# Mutations in a minibinder against an FMN reductase-like protein

The target was an NADPH-dependent FMN reductase-like domain-containing protein from Actinomycetota.

Target sequence: MTINILAIGGSTRPGSSSEQALRVAGRGAEGAGAKVTYITGRDLMFPIYDTETPDRTESAQKFVAAIAATDGLIISTPGYHGGMSGMIKNALDYIEDLREGPRVYLDGMAVGCISVAYGWQATATTLLQTRVVAHALRAWPTPLGATVNASITKFSADGTTDDESVRTTLETVGRQVEQFATWSRK

Starting binder sequence: SNDDLDTPDGDKEAARLFDLYMWAIEFQDDDYLKYKYKHFGNSGNRTLMNRYFVAALLQMLKMRGLKPPQ

Predicted starting complex, target first:
């Protein structure tokens, strides 16, 4: 029984470290047997979430439909000014459109959380904020979250890294999402 | 939101929502379709969004010649 995981993240810069970290975690989930779908970078650049109008771009509608259909979620965000990027937080705000969805928000879903920033303090505060948002959306943040210090860890263009400790941590985050999704189907 | 689909605007929104769900589930395996159909079809969730998600799952099962689970 194939588990489907949605992986979202990155920044406005193509091939950003937050996108590459996301892909390492996605490979961890794939190694556990999941199928992973990615929505990354500027494909997450939606208009500011507007509670006063039902109008949505096609890309935002596809994002919300993908969230509704997935078995698990992985989020990777850069750390900007002590927390998540505006782009990633705005994308997560669109999950409000699932307030009356097939599941309310992310209820019953595991979420893997990844933060990428220059400096350990920024990675820690950003990871904590990301986990709090996942919890508020009724998700189960995985026990392991990943902090990636971009001043220390470098990624190749294909989403690999020579930093084995970071690679193992990221892959474990992806594996935990797959494992929870497999358990929840039982 | 989950507007009445019997209105002219509701008809357009229903078709768009159904198509989005069909797109989101198109490459899911048979076990995914059967599990999600049973789980969300029996959830007691009466929202229009859930009705169209379940409808898309049913349509995909039919297209593959599969019997929907009870």

Binding was never measured; all structures and outcomes described here are computed predictions.

## F40Y

The first mutant added a hydroxyl group to Phe40, a residue of the binder's second helix that lay against target Pro102 and Arg103. The predicted effect of F40Y on binding was strongly detrimental. The binder could no longer be placed reliably on the target, which suggested that the site was sensitive even to a small addition at the tip of the ring.

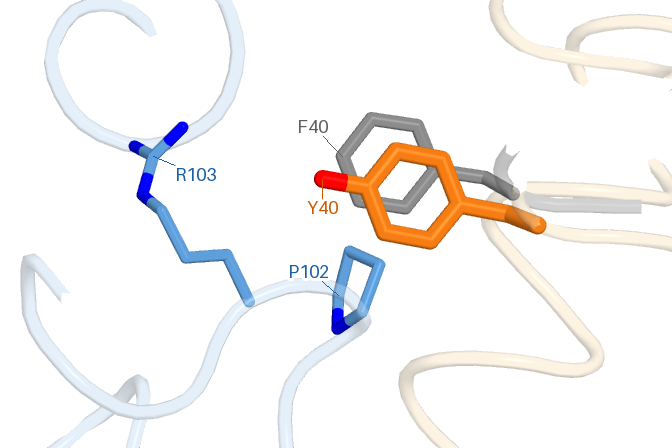
F40Y beside target Pro102 and Arg103, with the old side chain in gray, the new one in orange and the target residues in blue. Dashes in these pictures mark polar contacts in a single prediction; the text counts only contacts that most of the models share.

## F40Q

Binder Phe40 was next changed to glutamine, offering target Pro102 and Arg103 a flexible amide in place of the ring. According to the model, F40Q likely diminished binding relative to the starting design. No dependable complex emerged. Aromatic rings stack well on proline, and losing that flat surface was a plausible cause.

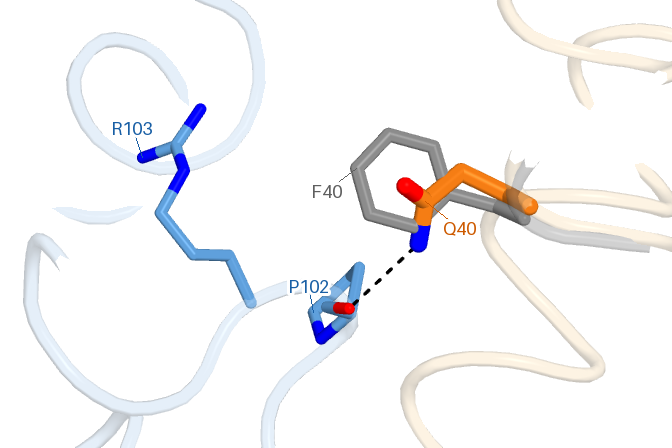
F40Q with target Pro102 and Arg103.

## I25L

Ile25, in the binder's first helix, only grazed target Ala69 and was exchanged for its isomer leucine. Binding was predicted to be much weaker than in the starting design. The mutant had no well-defined docking position, and so slight a contact did not explain the loss. The branching of isoleucine may have mattered for packing within the binder.

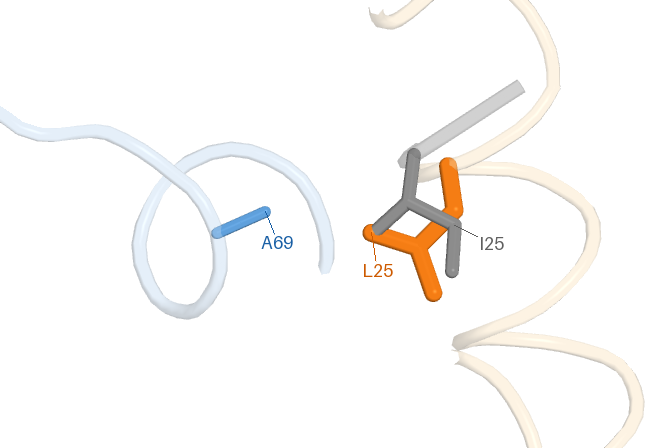
I25L near target Ala69.

## N50L

Asn50, in the binder's third helix, rested on target Pro102 and was replaced by leucine, which is similar in size but nonpolar. The computed consequence was severely weakened binding, with the arrangement of the two proteins left uncertain. Although proline is a nonpolar neighbor, the position may have required the planar shape or the polarity of the amide.

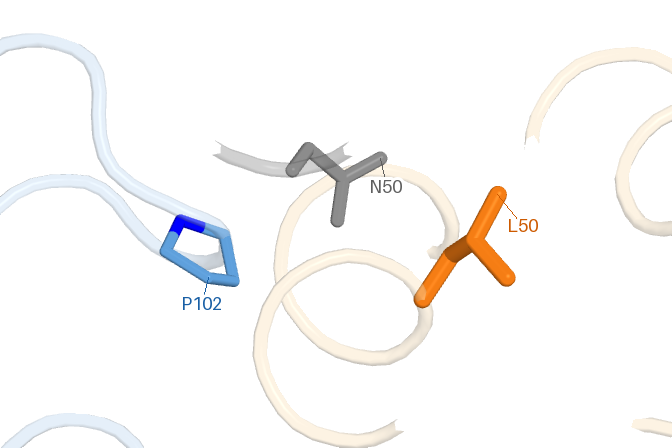
N50L superimposed on the earlier design's pose, with target Pro102.

## D29N

Binder Asp29, in the loop after the first helix, formed a hydrogen bond to target Thr2; asparagine kept its shape but removed its charge. In the prediction, D29N greatly weakened the interaction with the target, and no trustworthy binding mode remained. Since asparagine can also form hydrogen bonds, the charge or the second acceptor oxygen of aspartate was probably important.

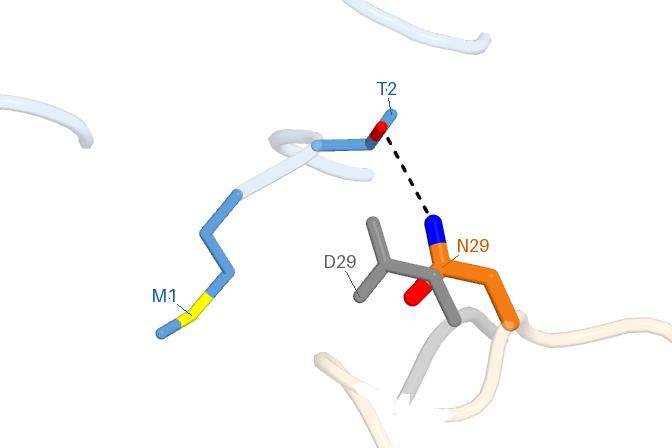
D29N with target Met1 and Thr2.

## F40I

Isoleucine kept binder position 40 hydrophobic while removing the aromatic ring that met target Pro102 and Arg103. This mutation was modelled as highly unfavorable for binding and gave no reliable placement. Hydrophobicity alone was apparently insufficient, perhaps because a branched side chain could not reproduce the fit of a phenyl ring. The starting sequence remained the best design so far.

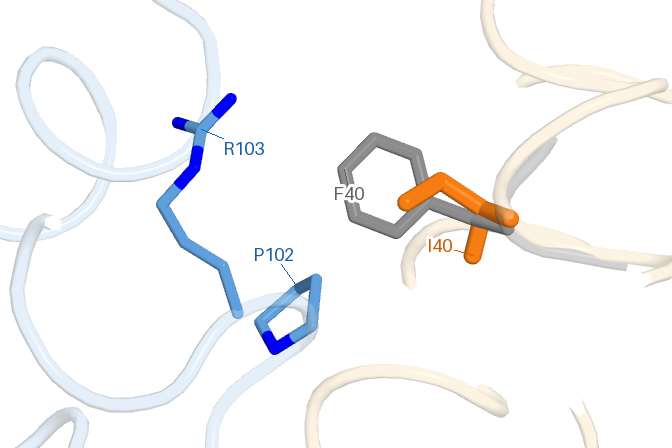
F40I overlaid on the earlier design's pose, with target Pro102 and Arg103.

## F27E

Binder Phe27, a loop residue in marginal contact with target Lys35, was changed to glutamate. The effect on predicted binding was favorable, and this mutant became the best design so far. Glu27 made a backbone hydrogen bond to Lys35. An acidic residue probably suited the neighborhood of this positively charged strand residue better than a large, poorly engaged hydrophobic ring.

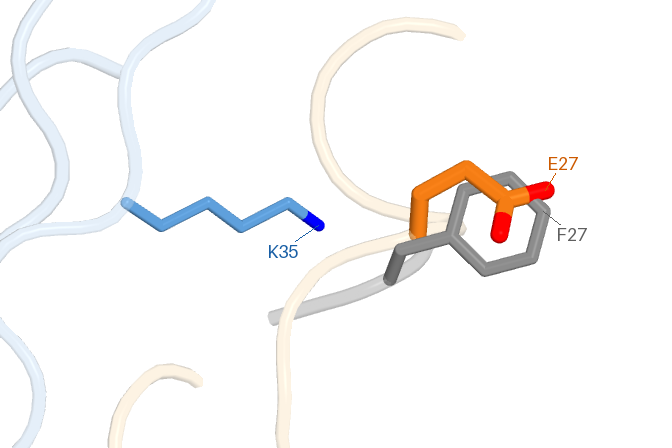
F27E beside target Lys35.

## K36F

Lys36, in the binder's second helix, formed a salt bridge with target Asp71 but also lay near the like charge of target Arg103. Phenylalanine removed the charge altogether. The model indicated that K36F likely reduced binding sharply relative to the F27E design, and it found no convincing complex. Loss of the salt bridge, possibly together with the added bulk, seemed to outweigh any relief from repulsion.

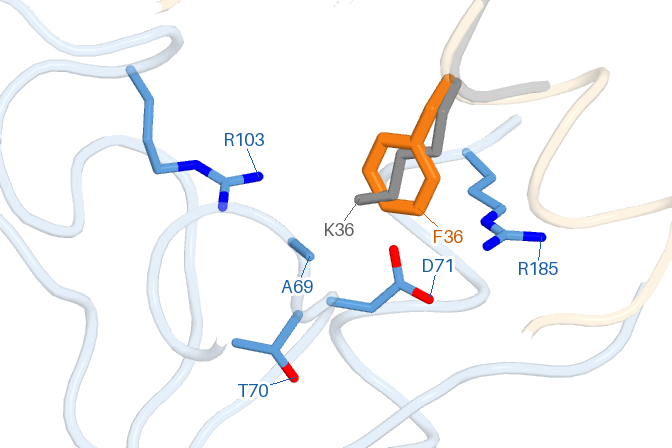
K36F laid onto the earlier design's pose, with target Ala69, Thr70, Asp71, Arg103 and Arg185.

## G41K

Gly41, in the binder's second helix, had no consistent contact with the target and was replaced by lysine. Binding was predicted to improve over the best design so far, and F27E+G41K was carried forward. Lys41 made no lasting contact either, so the interface did not explain the gain. Lysine favors helices more than glycine does, and it may have steadied the segment bearing Phe40.

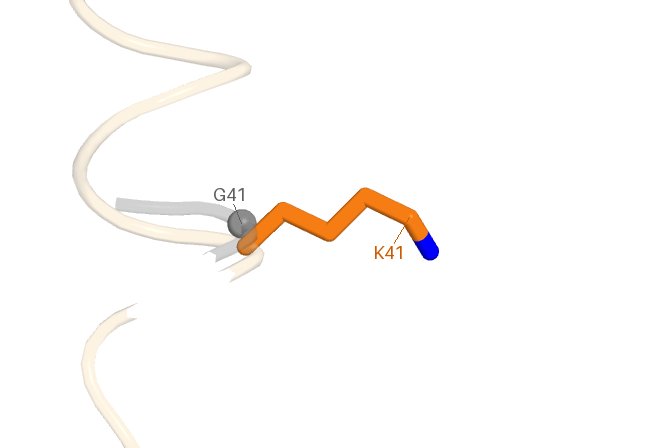
G41K, with no target residue near enough to be drawn.

## F53L

Phe53, in the binder's third helix, packed against both target Ala69 and Pro102 and was reduced to leucine. The modelled consequence was a large loss of binding, and the binder's position on the target became uncertain. The smaller side chain perhaps could not span two target residues as the ring had done.

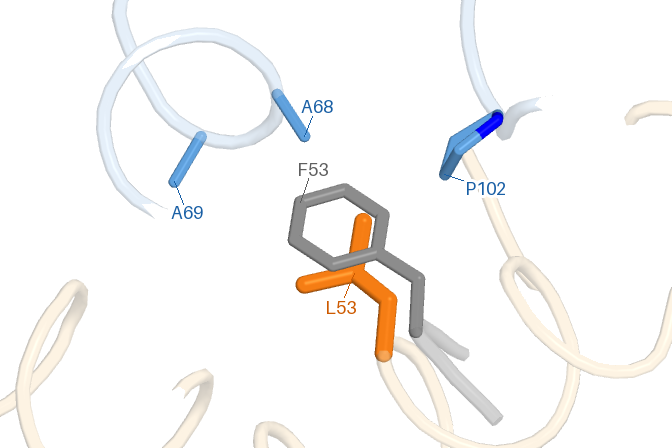
F53L with target Ala68, Ala69 and Pro102.

## A24T

Ala24, in the binder's first helix, sat against Ala65 in a target helix and was enlarged to threonine. A24T was predicted to weaken the interaction greatly, leaving no well-supported complex. Alanine facing alanine allows helices to approach closely, so there was probably little room for a branched, partly polar side chain.

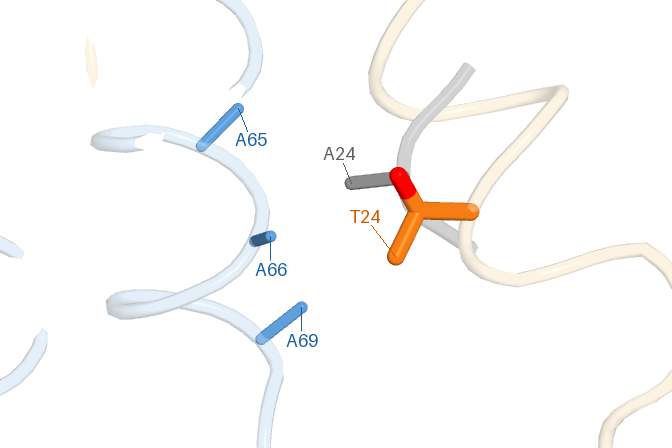
A24T with target Ala65, Ala66 and Ala69.

## R16S

In the best design so far, Arg16 of the binder's first helix lay along target Gln61 and hydrogen-bonded to it. Its replacement by serine was computed to be roughly neutral for binding and was not retained. Ser16 scarcely reached Gln61, which implied that the arginine contact had contributed little overall.

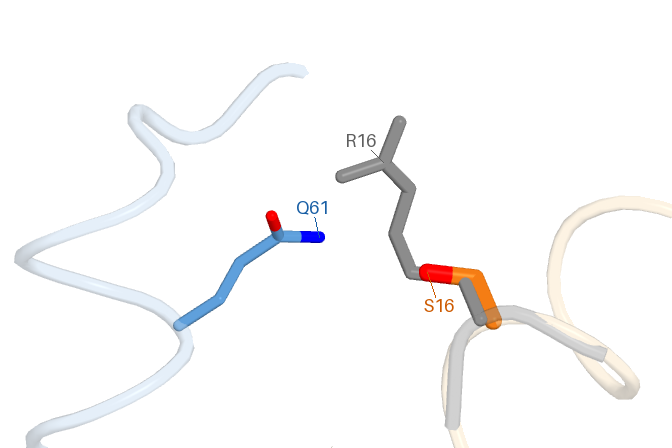
R16S near target Gln61.

## F40S

Binder Phe40, which in F27E+G41K rested on target Pro102, was cut back to serine. The expected effect on binding was detrimental. Ser40 had no persistent target contact, while binder Tyr21 came to lie against Pro102. That alternative aromatic contact apparently did not make up for the missing phenyl ring.

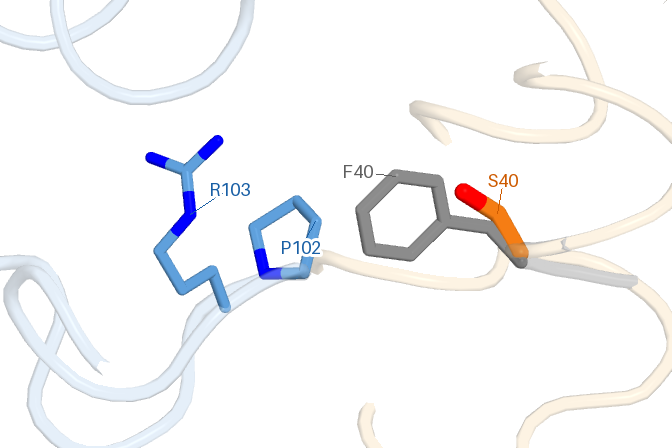
F40S with target Pro102 and Arg103.

## F40W

Tryptophan supplied a larger ring system where binder Phe40 met target Pro102. By the model's account, F40W likely diminished binding severely, and no reliable docking was obtained. With smaller, aliphatic and larger aromatic replacements all faring worse, the site appeared to favor the particular size and shape of phenylalanine.

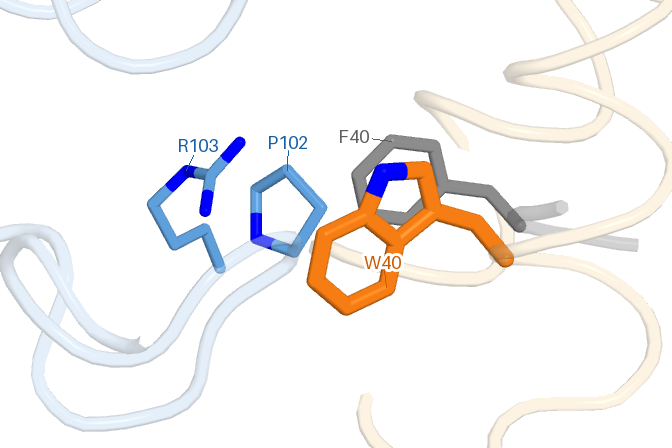
F40W with target Pro102 and Arg103.

## T47N

Binder Thr47, in the loop before the third helix, touched target Glu100 and hydrogen-bonded to its backbone. With asparagine in its place, predicted binding was essentially unchanged, and F27E+G41K remained the best design so far. Asn47 kept both contacts, suggesting that either small polar residue could serve here.

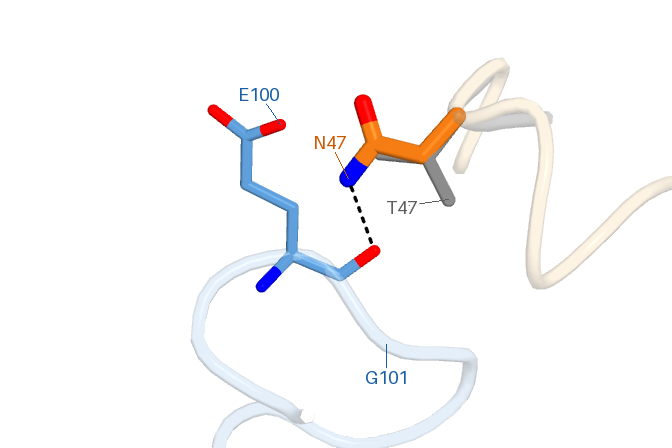
T47N beside target Glu100 and Gly101.

## Y32S

Tyr32, in the binder's second helix, hydrogen-bonded to the backbone of target Ala69; serine kept a hydroxyl on a much shorter side chain. The predicted consequence was greatly strengthened binding, and the mutation was kept.

Ser32 bonded instead to the backbone of target Thr2, while binder Gln28 exchanged its hydrogen bond to target Asn4 for one to the Ala69 backbone. Binder Lys36 now lay near the like charge of target Arg185 rather than Arg103. Removing the bulky ring may have let this region settle against the target's N-terminus while Gln28 took over the bond to Ala69.

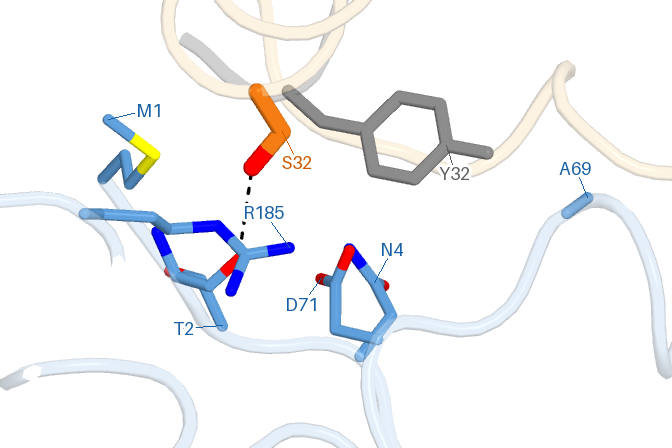
Y32S with target Met1, Thr2, Asn4, Ala69, Asp71 and Arg185.

## F27E+G41K+Y32S

The best design overall carried F27E+G41K+Y32S. It was predicted to bind far better than the starting design, and its interface was modelled with confidence.

Final binder sequence: SNDDLDTPDGDKEAARLFDLYMWAIEEQDDDSLKYKYKHFKNSGNRTLMNRYFVAALLQMLKMRGLKPPQ

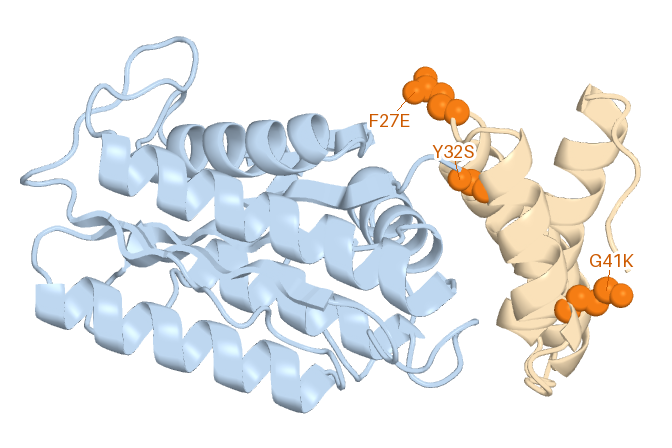
The whole final complex, with the target in pale blue, the binder in pale orange and the side chains of F27E+G41K+Y32S as orange spheres.

## What the predictions favored for this target

Around target Pro102, the predictions favored phenylalanine at binder positions 40 and 53 and asparagine at position 50. Binder Asn45 and Thr47 hydrogen-bonded to the backbone of the same target loop, with asparagine about equally acceptable at position 47. Along the target helix bearing Gln61, Lys62 and Ala65, binder Leu20, Tyr21, Trp23 and Ala24 provided the packing, and the small alanine was preferred to threonine at position 24.

Elsewhere, polar side chains were favored. In the final complex, binder Asp29 and the short Ser32 hydrogen-bonded to target Thr2, binder Glu27 formed a salt bridge with target Lys35, and binder Lys36 formed another with target Asp71. Lysine was also preferred to glycine at binder position 41, despite making no stable contact.

The predictions argued against replacing either phenylalanine, neutralizing Asp29 or Lys36, or making Asn50 hydrophobic. They also warned against assuming that similar residues were interchangeable, since F40Y, I25L and D29N each caused a large loss of modelled binding.